# Nanobody variants against a DUF3630 family protein

The target was a DUF3630 family protein from Burkholderiaceae: MKASIETSPTGFRYIAVAMSIDWRQAPERIREILGVIGAEDIVAIAGDDAVSVDVRWWDFTFKNEDFRIVYEAWPDGLSIEPKNASGVSLLPDIEKLMQAA

The starting nanobody, numbered sequentially rather than by an antibody scheme: QVQLQESGGGLVQPGGSLRLSCAASGFTFRNYLMNWVRQAPEKGLEWVSAIYSSDDLIYYKDSVKGRFTVSRDNAKNTLYLQMNSLKPEDAAQYYCAKQSAVRGPNFDYRGQGTQVTVSS

Predicted complex (target, then binder):
Amino acid sequence: MKASIETSPTGFRYIAVAMSIDWRQAPERIREILGVIGAEDIVAIAGDDAVSVDVRWWDFTFKNEDFRIVYEAWPDGLSIEPKNASGVSLLPDIEKLMQAA
Amino acid sequence: QVQLQESGGGLVQPGGSLRLSCAASGFTFRNYLMNWVRQAPEKGLEWVSAIYSSDDLIYYKDSVKGRFTVSRDNAKNTLYLQMNSLKPEDAAQYYCAKQSAVRGPNFDYRGQGTQVTVSS
């Protein structure tokens, strides 16, 4: 699948996933992606305030580092973020797994 | 229900120091990226610093690197900004903001801000 490492406007490194999905498809598509990565310790994070209604999060581990996969409904987008500095160096491994699928 | 309350601003001389605090409530603080942004009169909003849910993934605007230190205390739901070697160009209203995803600069909520004034 199409995925690339990018840098946010504030300097954060993350994986952008080139996938057209809608809000209803997001949970199923996220589970498929996490299966491709071989992600472990998967937890869906419920956003229960009005500000979070347009975002869905799934926390997971990869090679013992903490990550998050994020769906945003506006603007529409899917991304994978490291949750700590030591996970940043693993982004190439995740990118390679996703591009091979 | 999301609330962010900034404090710790004031008047300082150039080269002085201030420590800003942001008390957070109404959301699970440890799950969110936290940011400091600032706005000088008649200027747009300027990003200053970001800290991820852990306290070891941190970024700064180039002009404040080495002078400012962002930190968070997830047990106290509090974000901090230590500002040293303050310059006149640092004078602004400072806001903290929560952020749900790193890919965009979209901030979910801002507080009322705290004023930093630097005068010779």

All structures here were computer models, and every effect on binding was predicted from them rather than measured.

## Step 1: L33→S and S100→F

Combining L33→S in CDR1 with S100→F in CDR3 gave a large predicted loss against the starting design. L33 had rested against target F12, which the shorter, polar serine hardly reached. F100 spread across target V55, W57 and V70 but lacked the backbone hydrogen bond from S100 to W57. The added hydrophobic contact apparently could not offset these losses, and the start remained the working design.

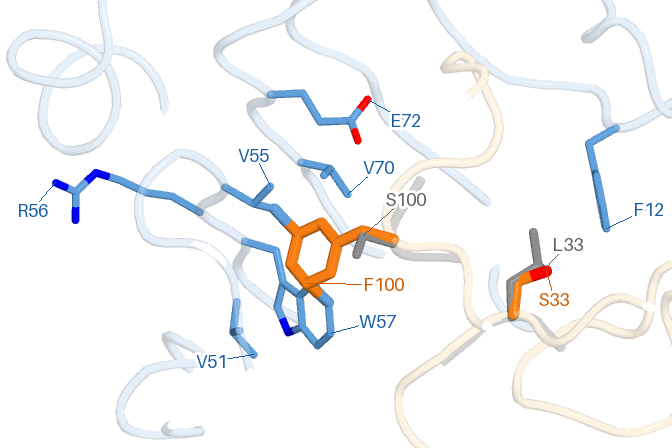
S100→F and L33→S near target F12, V55, W57 and V70, with old side chains in gray, new ones in orange and target residues in blue. Here and below, any dashes link polar atoms that lie close in one sampled model; only those that persist from model to model count as bonds in the text.

## Step 2: Y52→D and L57→G

With Y52→D and L57→G, both in CDR2, predicted binding was much weaker. Y52 had lain against target F12, E81 and K83 and hydrogen-bonded to E81, while L57 covered target F12, N84 and A85. The variant could not be placed reliably. Plausibly, it suffered from uncovering F12 and bringing a carboxylate toward the acidic E81.

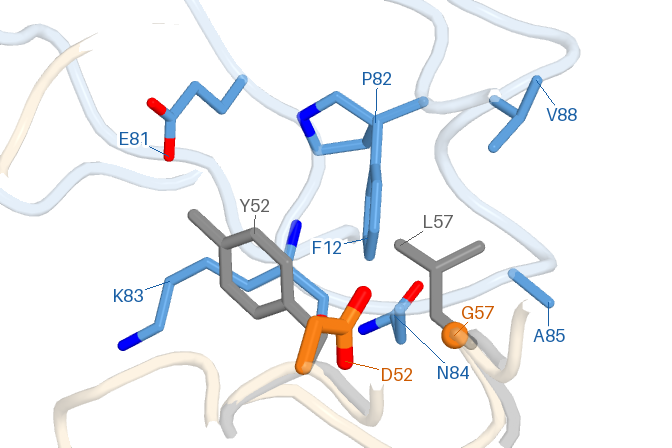
Y52→D and L57→G, with the variant laid onto the earlier design's pose beside target F12, E81, K83, N84 and A85.

## Step 3: Y52→I and L57→F

Another pair at those positions, Y52→I and L57→F, underperformed badly in silico. I52 still met target F12 and K83 but had no hydroxyl to offer E81. F57 extended to target P82, K83 and V88. Nearby, binder S53 replaced S54 in bonding to the target K83 backbone, and binder D56 lost its contact with target N84 and its bond to A85. The missing E81 bond was a reasonable suspect, though neither substitution was tested alone.

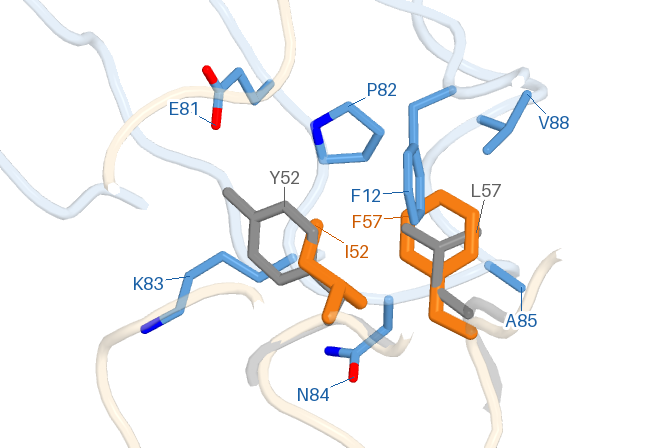
L57→F and Y52→I beside target F12, E81, P82, K83 and V88.

## Step 4: Y32→K and R103→Y

Y32→K in CDR1 and R103→Y in CDR3 were predicted to diminish binding sharply. Y32 had leaned on target W57, and R103 had run along target Y14 and G77 while forming a salt bridge with E72. No dependable model of the new complex emerged. Losing an aromatic contact and a charge pair could both have mattered.

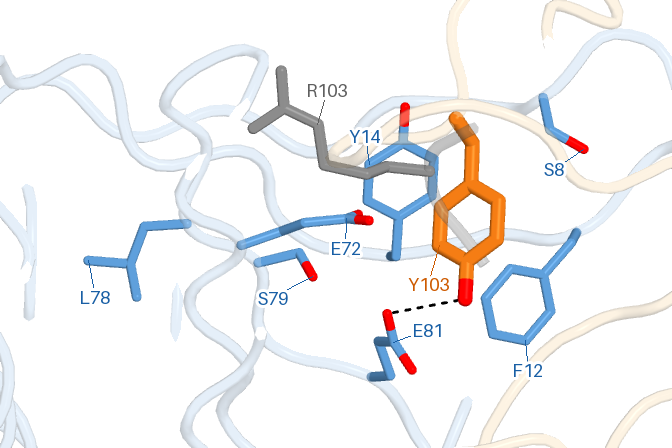
R103→Y with target Y14, E72, L78 and S79.

## Step 5: L57→F and A101→S

The variant carrying L57→F in CDR2 and A101→S in CDR3 outperformed the start in silico and became the working design. A101 had simply touched target E72, whereas serine hydrogen-bonded to it and contacted target V70. A small hydroxyl is a natural partner for a carboxylate. F57 again reached target P82, K83 and V88, while binder S54 and D56 lost their bonds to the target backbone. Those shifts had also occurred in step 3, pointing to Y52→I as the likelier liability there.

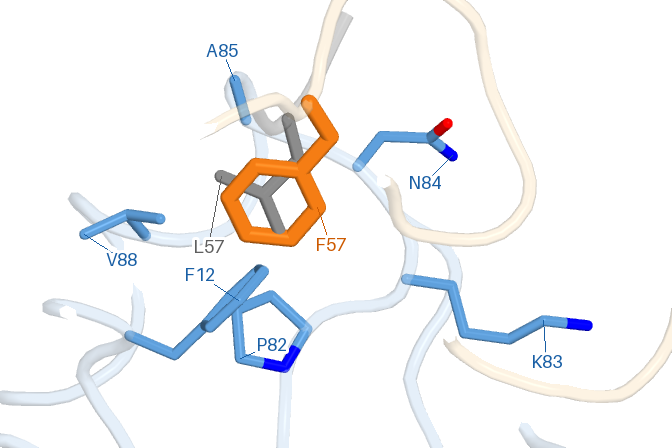
L57→F among target F12, P82, K83, N84, A85 and V88.

## Step 6: Y52→I and D56→V

Making Y52→I and D56→V in CDR2 produced a steep predicted loss. By now D56 only grazed target A85, whereas Y52 still engaged target F12, E81 and K83. The variant's placement was too uncertain to read contacts from, but the tyrosine had more to lose, including its bond to E81.

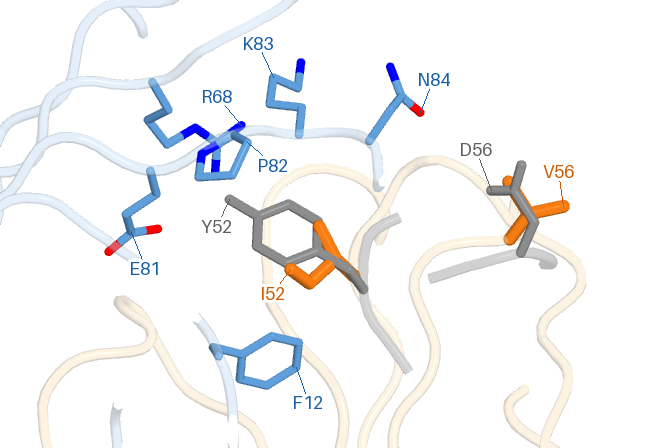
Y52→I and D56→V near target F12, E81, K83 and N84.

## Step 7: L33→I and S101→D

Predicted binding was far weaker after L33→I in CDR1 and S101→D in CDR3. Aspartate put a negative charge beside target E72, where serine had made a hydrogen bond. Isoleucine, which branches closer to the backbone than leucine, no longer held target F12. Binder A50 also left F12, binder N31 left target W57, and binder Y52 lost its bond to target E81. Repulsion and altered shape probably unsettled the interface, despite some new CDR2 contacts.

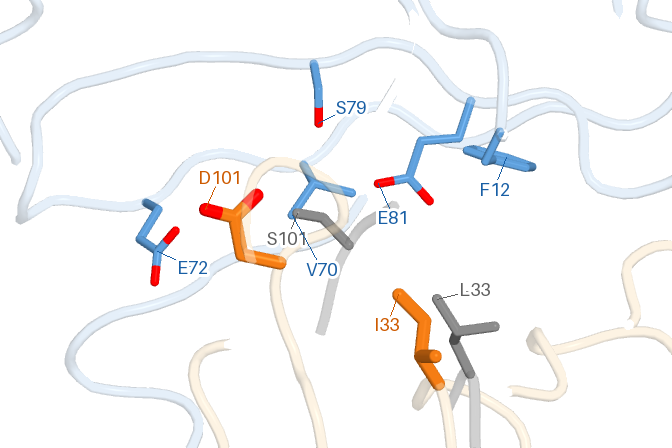
S101→D and L33→I with target F12, V70, E72 and E81.

## Step 8: R103→K and G104→I

Adjacent CDR3 substitutions, R103→K and G104→I, brought a predicted gain, and both entered the working design. Lysine stayed against target Y14 but gave up arginine's contact with G77, salt bridge to E72 and hydrogen bond to the P75 backbone. I104 brushed target P75, where glycine had made no lasting contact, and binder P105 settled against target T10. These contacts did not readily explain the gain, though replacing a flexible glycine may have steadied the loop.

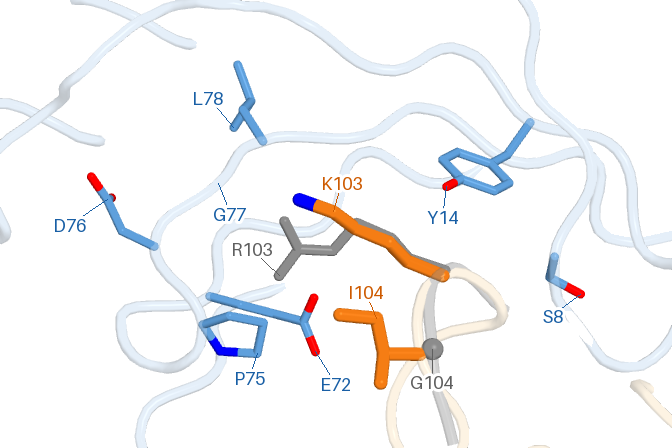
R103→K and G104→I near target Y14, E72, P75 and G77.

## Step 9: Y32→R, F57→N and S100→M

One substitution in each CDR, Y32→R, F57→N and S100→M, was predicted to diminish binding greatly. R32 formed salt bridges with target D48 and D49, and N57 bonded to the target P82 backbone, although it lost K83 and V88. M100 added contact with target V51 but, like F100 earlier, lacked the backbone bond to target W57, from which binder N31 also withdrew. The new polar contacts seemingly did not compensate, perhaps because exposed ones must compete with water.

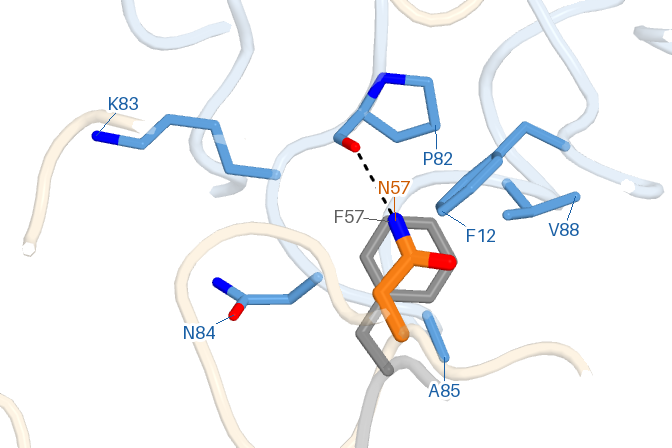
F57→N beside target F12, P82, N84, A85 and V88.

## Step 10: Y32→A, S53→N and V102→L

With Y32→A in CDR1, S53→N in CDR2 and V102→L in CDR3, the nanobody heavily underperformed in silico. Alanine gave up the tyrosine's hydrogen bond to target D49 and its contact with W57. N53 touched target K83 without serine's bonds to K83 and N84. L102 still lay against target F12, Y14 and E81, but binder S101 and P105 lost target V70 and T10, respectively, suggesting that the longer side chain displaced the loop.

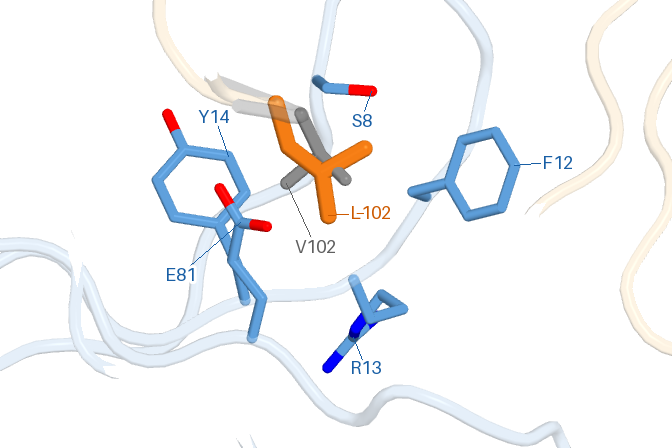
V102→L among target S8, F12, Y14 and E81.

## Step 11: Y59→V and V102→R

Y59→V in CDR2 and V102→R in CDR3 led to a large predicted loss. Y59 had covered target G11 and F12 and bonded to the G11 backbone, while V102 had nestled among target F12, Y14 and E81. The modelling gave no trustworthy arrangement for the variant. Valine was probably too short to replace the tyrosine, and arginine may have been too long for the niche, even with E81 nearby.

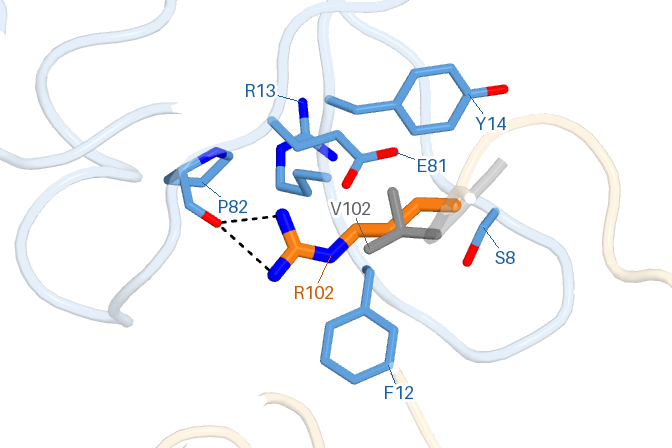
V102→R with target F12, R13, Y14 and E81.

## Step 12: S53→L, F57→L and K103→R

Together, S53→L and F57→L in CDR2 and K103→R in CDR3 were predicted to boost binding, and all three joined the working design. The restored arginine recovered target G77, the E72 salt bridge and the P75 backbone bond, a plausible source of the gain. L53 traded serine's hydrogen bonds for packing against target K83, whose long aliphatic stem can suit leucine. L57 kept only target N84 and A85. Binder V102 lost its backbone bond to target S8, which therefore seemed dispensable.

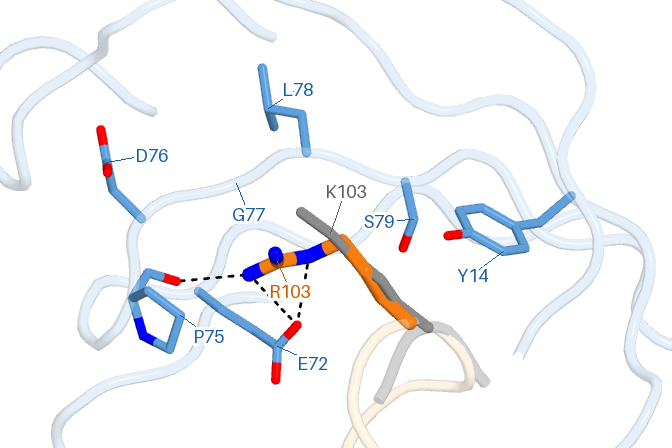
K103→R beside target Y14, E72, P75 and G77.

## Step 13: V102→Y and P105→N

The CDR3 pair V102→Y and P105→N left predicted binding much weaker. Y102 retained valine's contacts with target F12, Y14 and E81 and added a bond to the P82 backbone. N105 kept target P9 but lost T10. Such modest changes hardly explained the size of the loss; crowding at 102 or losing proline's rigidity may have contributed.

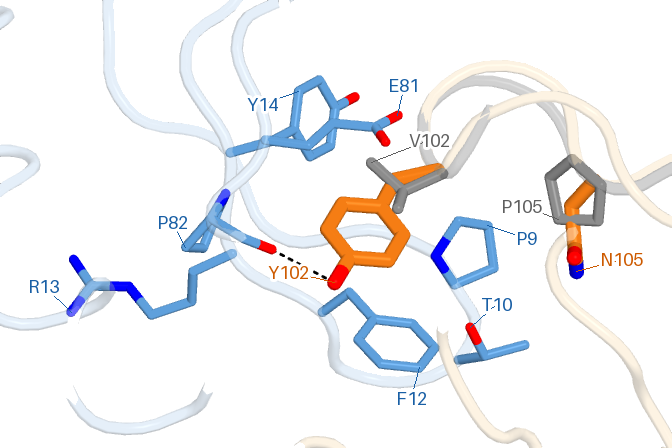
V102→Y and P105→N near target P9, T10, F12, Y14 and P82.

## Step 14: I58→A and V102→P

After I58→A in CDR2 and V102→P in CDR3, the design underperformed in silico by a wide margin. Neither residue at 58 made sustained contact with the target. Proline has no amide hydrogen, and the backbone bond from 102 to target E81 disappeared, along with the Y14 contact. Binder L33 and A50 also came away from target F12. Proline was the likelier cause, although I58 might have supported CDR2 internally.

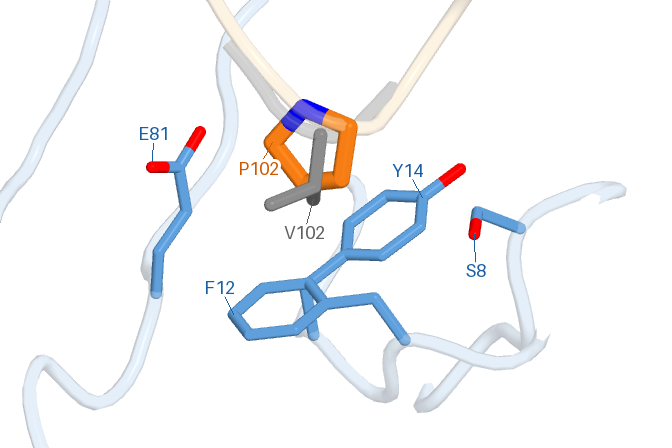
V102→P with target S8, F12, Y14 and E81.

## Step 15: D56→T and L57→H

D56→T and L57→H in CDR2 left predicted binding essentially unchanged, and neither was kept. D56 had merely rested against target N84; threonine hydrogen-bonded to it and formed a backbone-to-backbone bond with target A85. H57 reached beyond leucine to target F12, P82 and K83 and bonded to the P82 backbone. These new bonds may only have repaid the cost of shedding water.

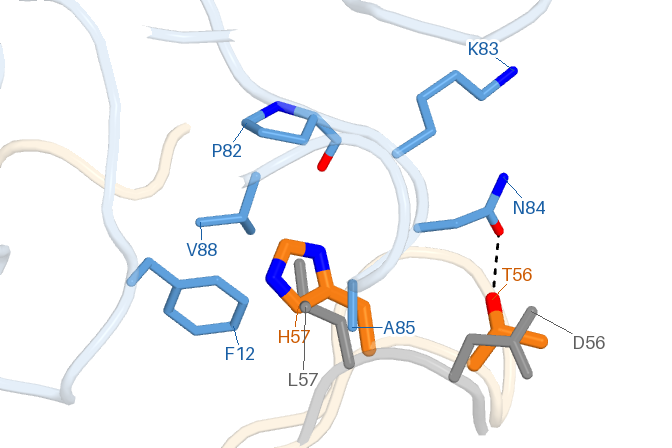
L57→H and D56→T beside target F12, P82, N84 and A85.

## Step 16: L53→H and L57→F

The CDR2 combination of L53→H and L57→F performed about as well in silico as the working design, which was retained. F57 regained target F12, P82, K83 and V88. However, H53 only skimmed target R68 and K83, and binder D56 lost target N84. The effects may have cancelled, or both may have been small.

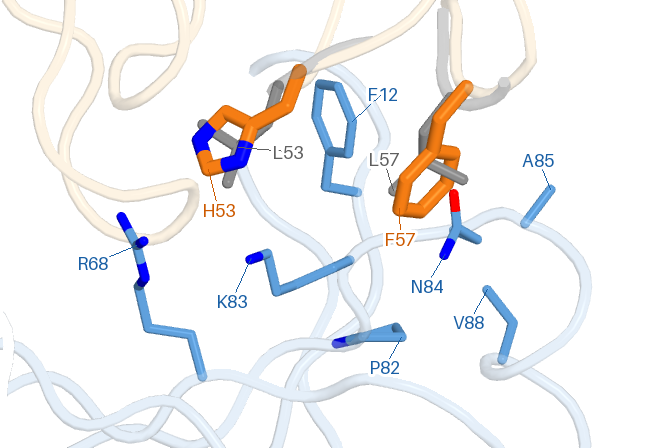
L57→F and L53→H near target F12, R68, K83 and V88.

## Step 17: G26→K and Y52→W

G26→K in CDR1 with Y52→W in CDR2 was predicted to diminish binding severely. K26 made only glancing contact with target D48 and D49. W52 still lay against target F12, E81 and K83, but hydrogen-bonded to the P82 backbone instead of E81. This suggested that aromatic bulk alone could not replace tyrosine's size and hydroxyl placement.

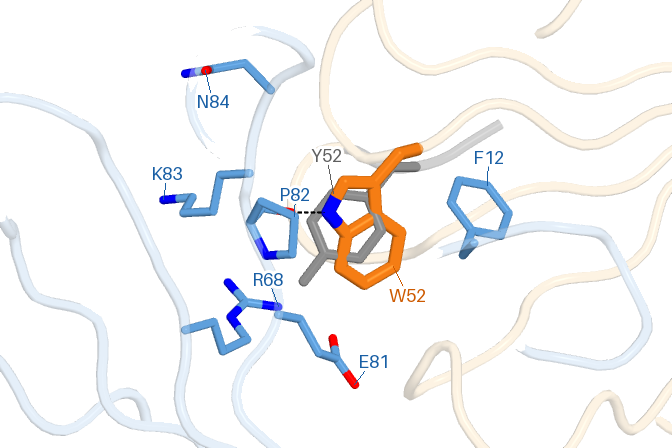
Y52→W among target F12, E81, P82 and K83.

## The final design

The best design overall came from step 12: QVQLQESGGGLVQPGGSLRLSCAASGFTFRNYLMNWVRQAPEKGLEWVSAIYLSDDLIYYKDSVKGRFTVSRDNAKNTLYLQMNSLKPEDAAQYYCAKQSSVRIPNFDYRGQGTQVTVSS

It differed from the start by S53→L, A101→S and G104→I, positions 57 and 103 having returned to leucine and arginine. It far outperformed the start in silico, and its interface was modelled with confidence.

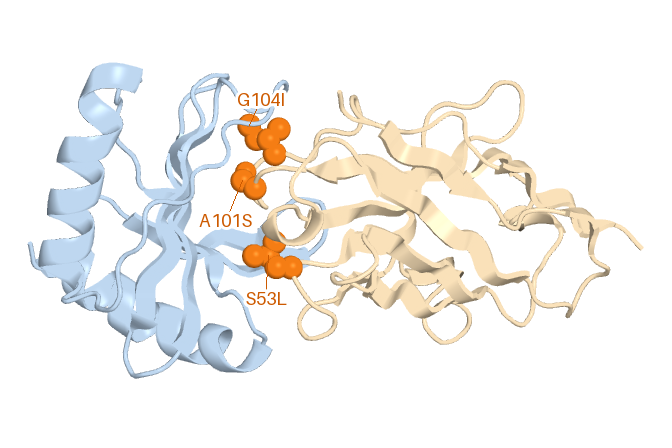
The whole final complex, with the target in pale blue, the binder in pale orange and side chains that differ from the start as orange spheres.

## What this target wants from a binder

Because substitutions always came in groups, the preferences at single positions are inferences. The predictions favored a hydrophobic surround for target F12, supplied by binder L33, A50, Y52, Y59 and V102. Tyrosine at 52 also bonded to target E81, while compact valine at 102 fitted against target Y14 and offered E81 a backbone bond. Every variant replacing either residue showed a large predicted loss.

Around target E72, the predictions favored a small hydrogen-bond donor at binder 101 and a positive charge at 103, with arginine making fuller contacts than lysine. Binder I104 and P105 added nonpolar contact with target P75, P9 and T10. Target W57 appeared best served by tyrosine at binder 32 and a small residue at 100 that preserved the backbone bond. Binder positions 53, 56 and 57, facing target K83 to A85, were more permissive, with leucine, phenylalanine and histidine all accommodated at 57.

The predictions argued against an acidic residue at binder 101, bulk at 100 or 102, proline at 102, and replacing L33 or the tyrosines at 32, 52 and 59. They favored preserving the fit around target F12, W57, E72 and E81 over adding contacts at its expense.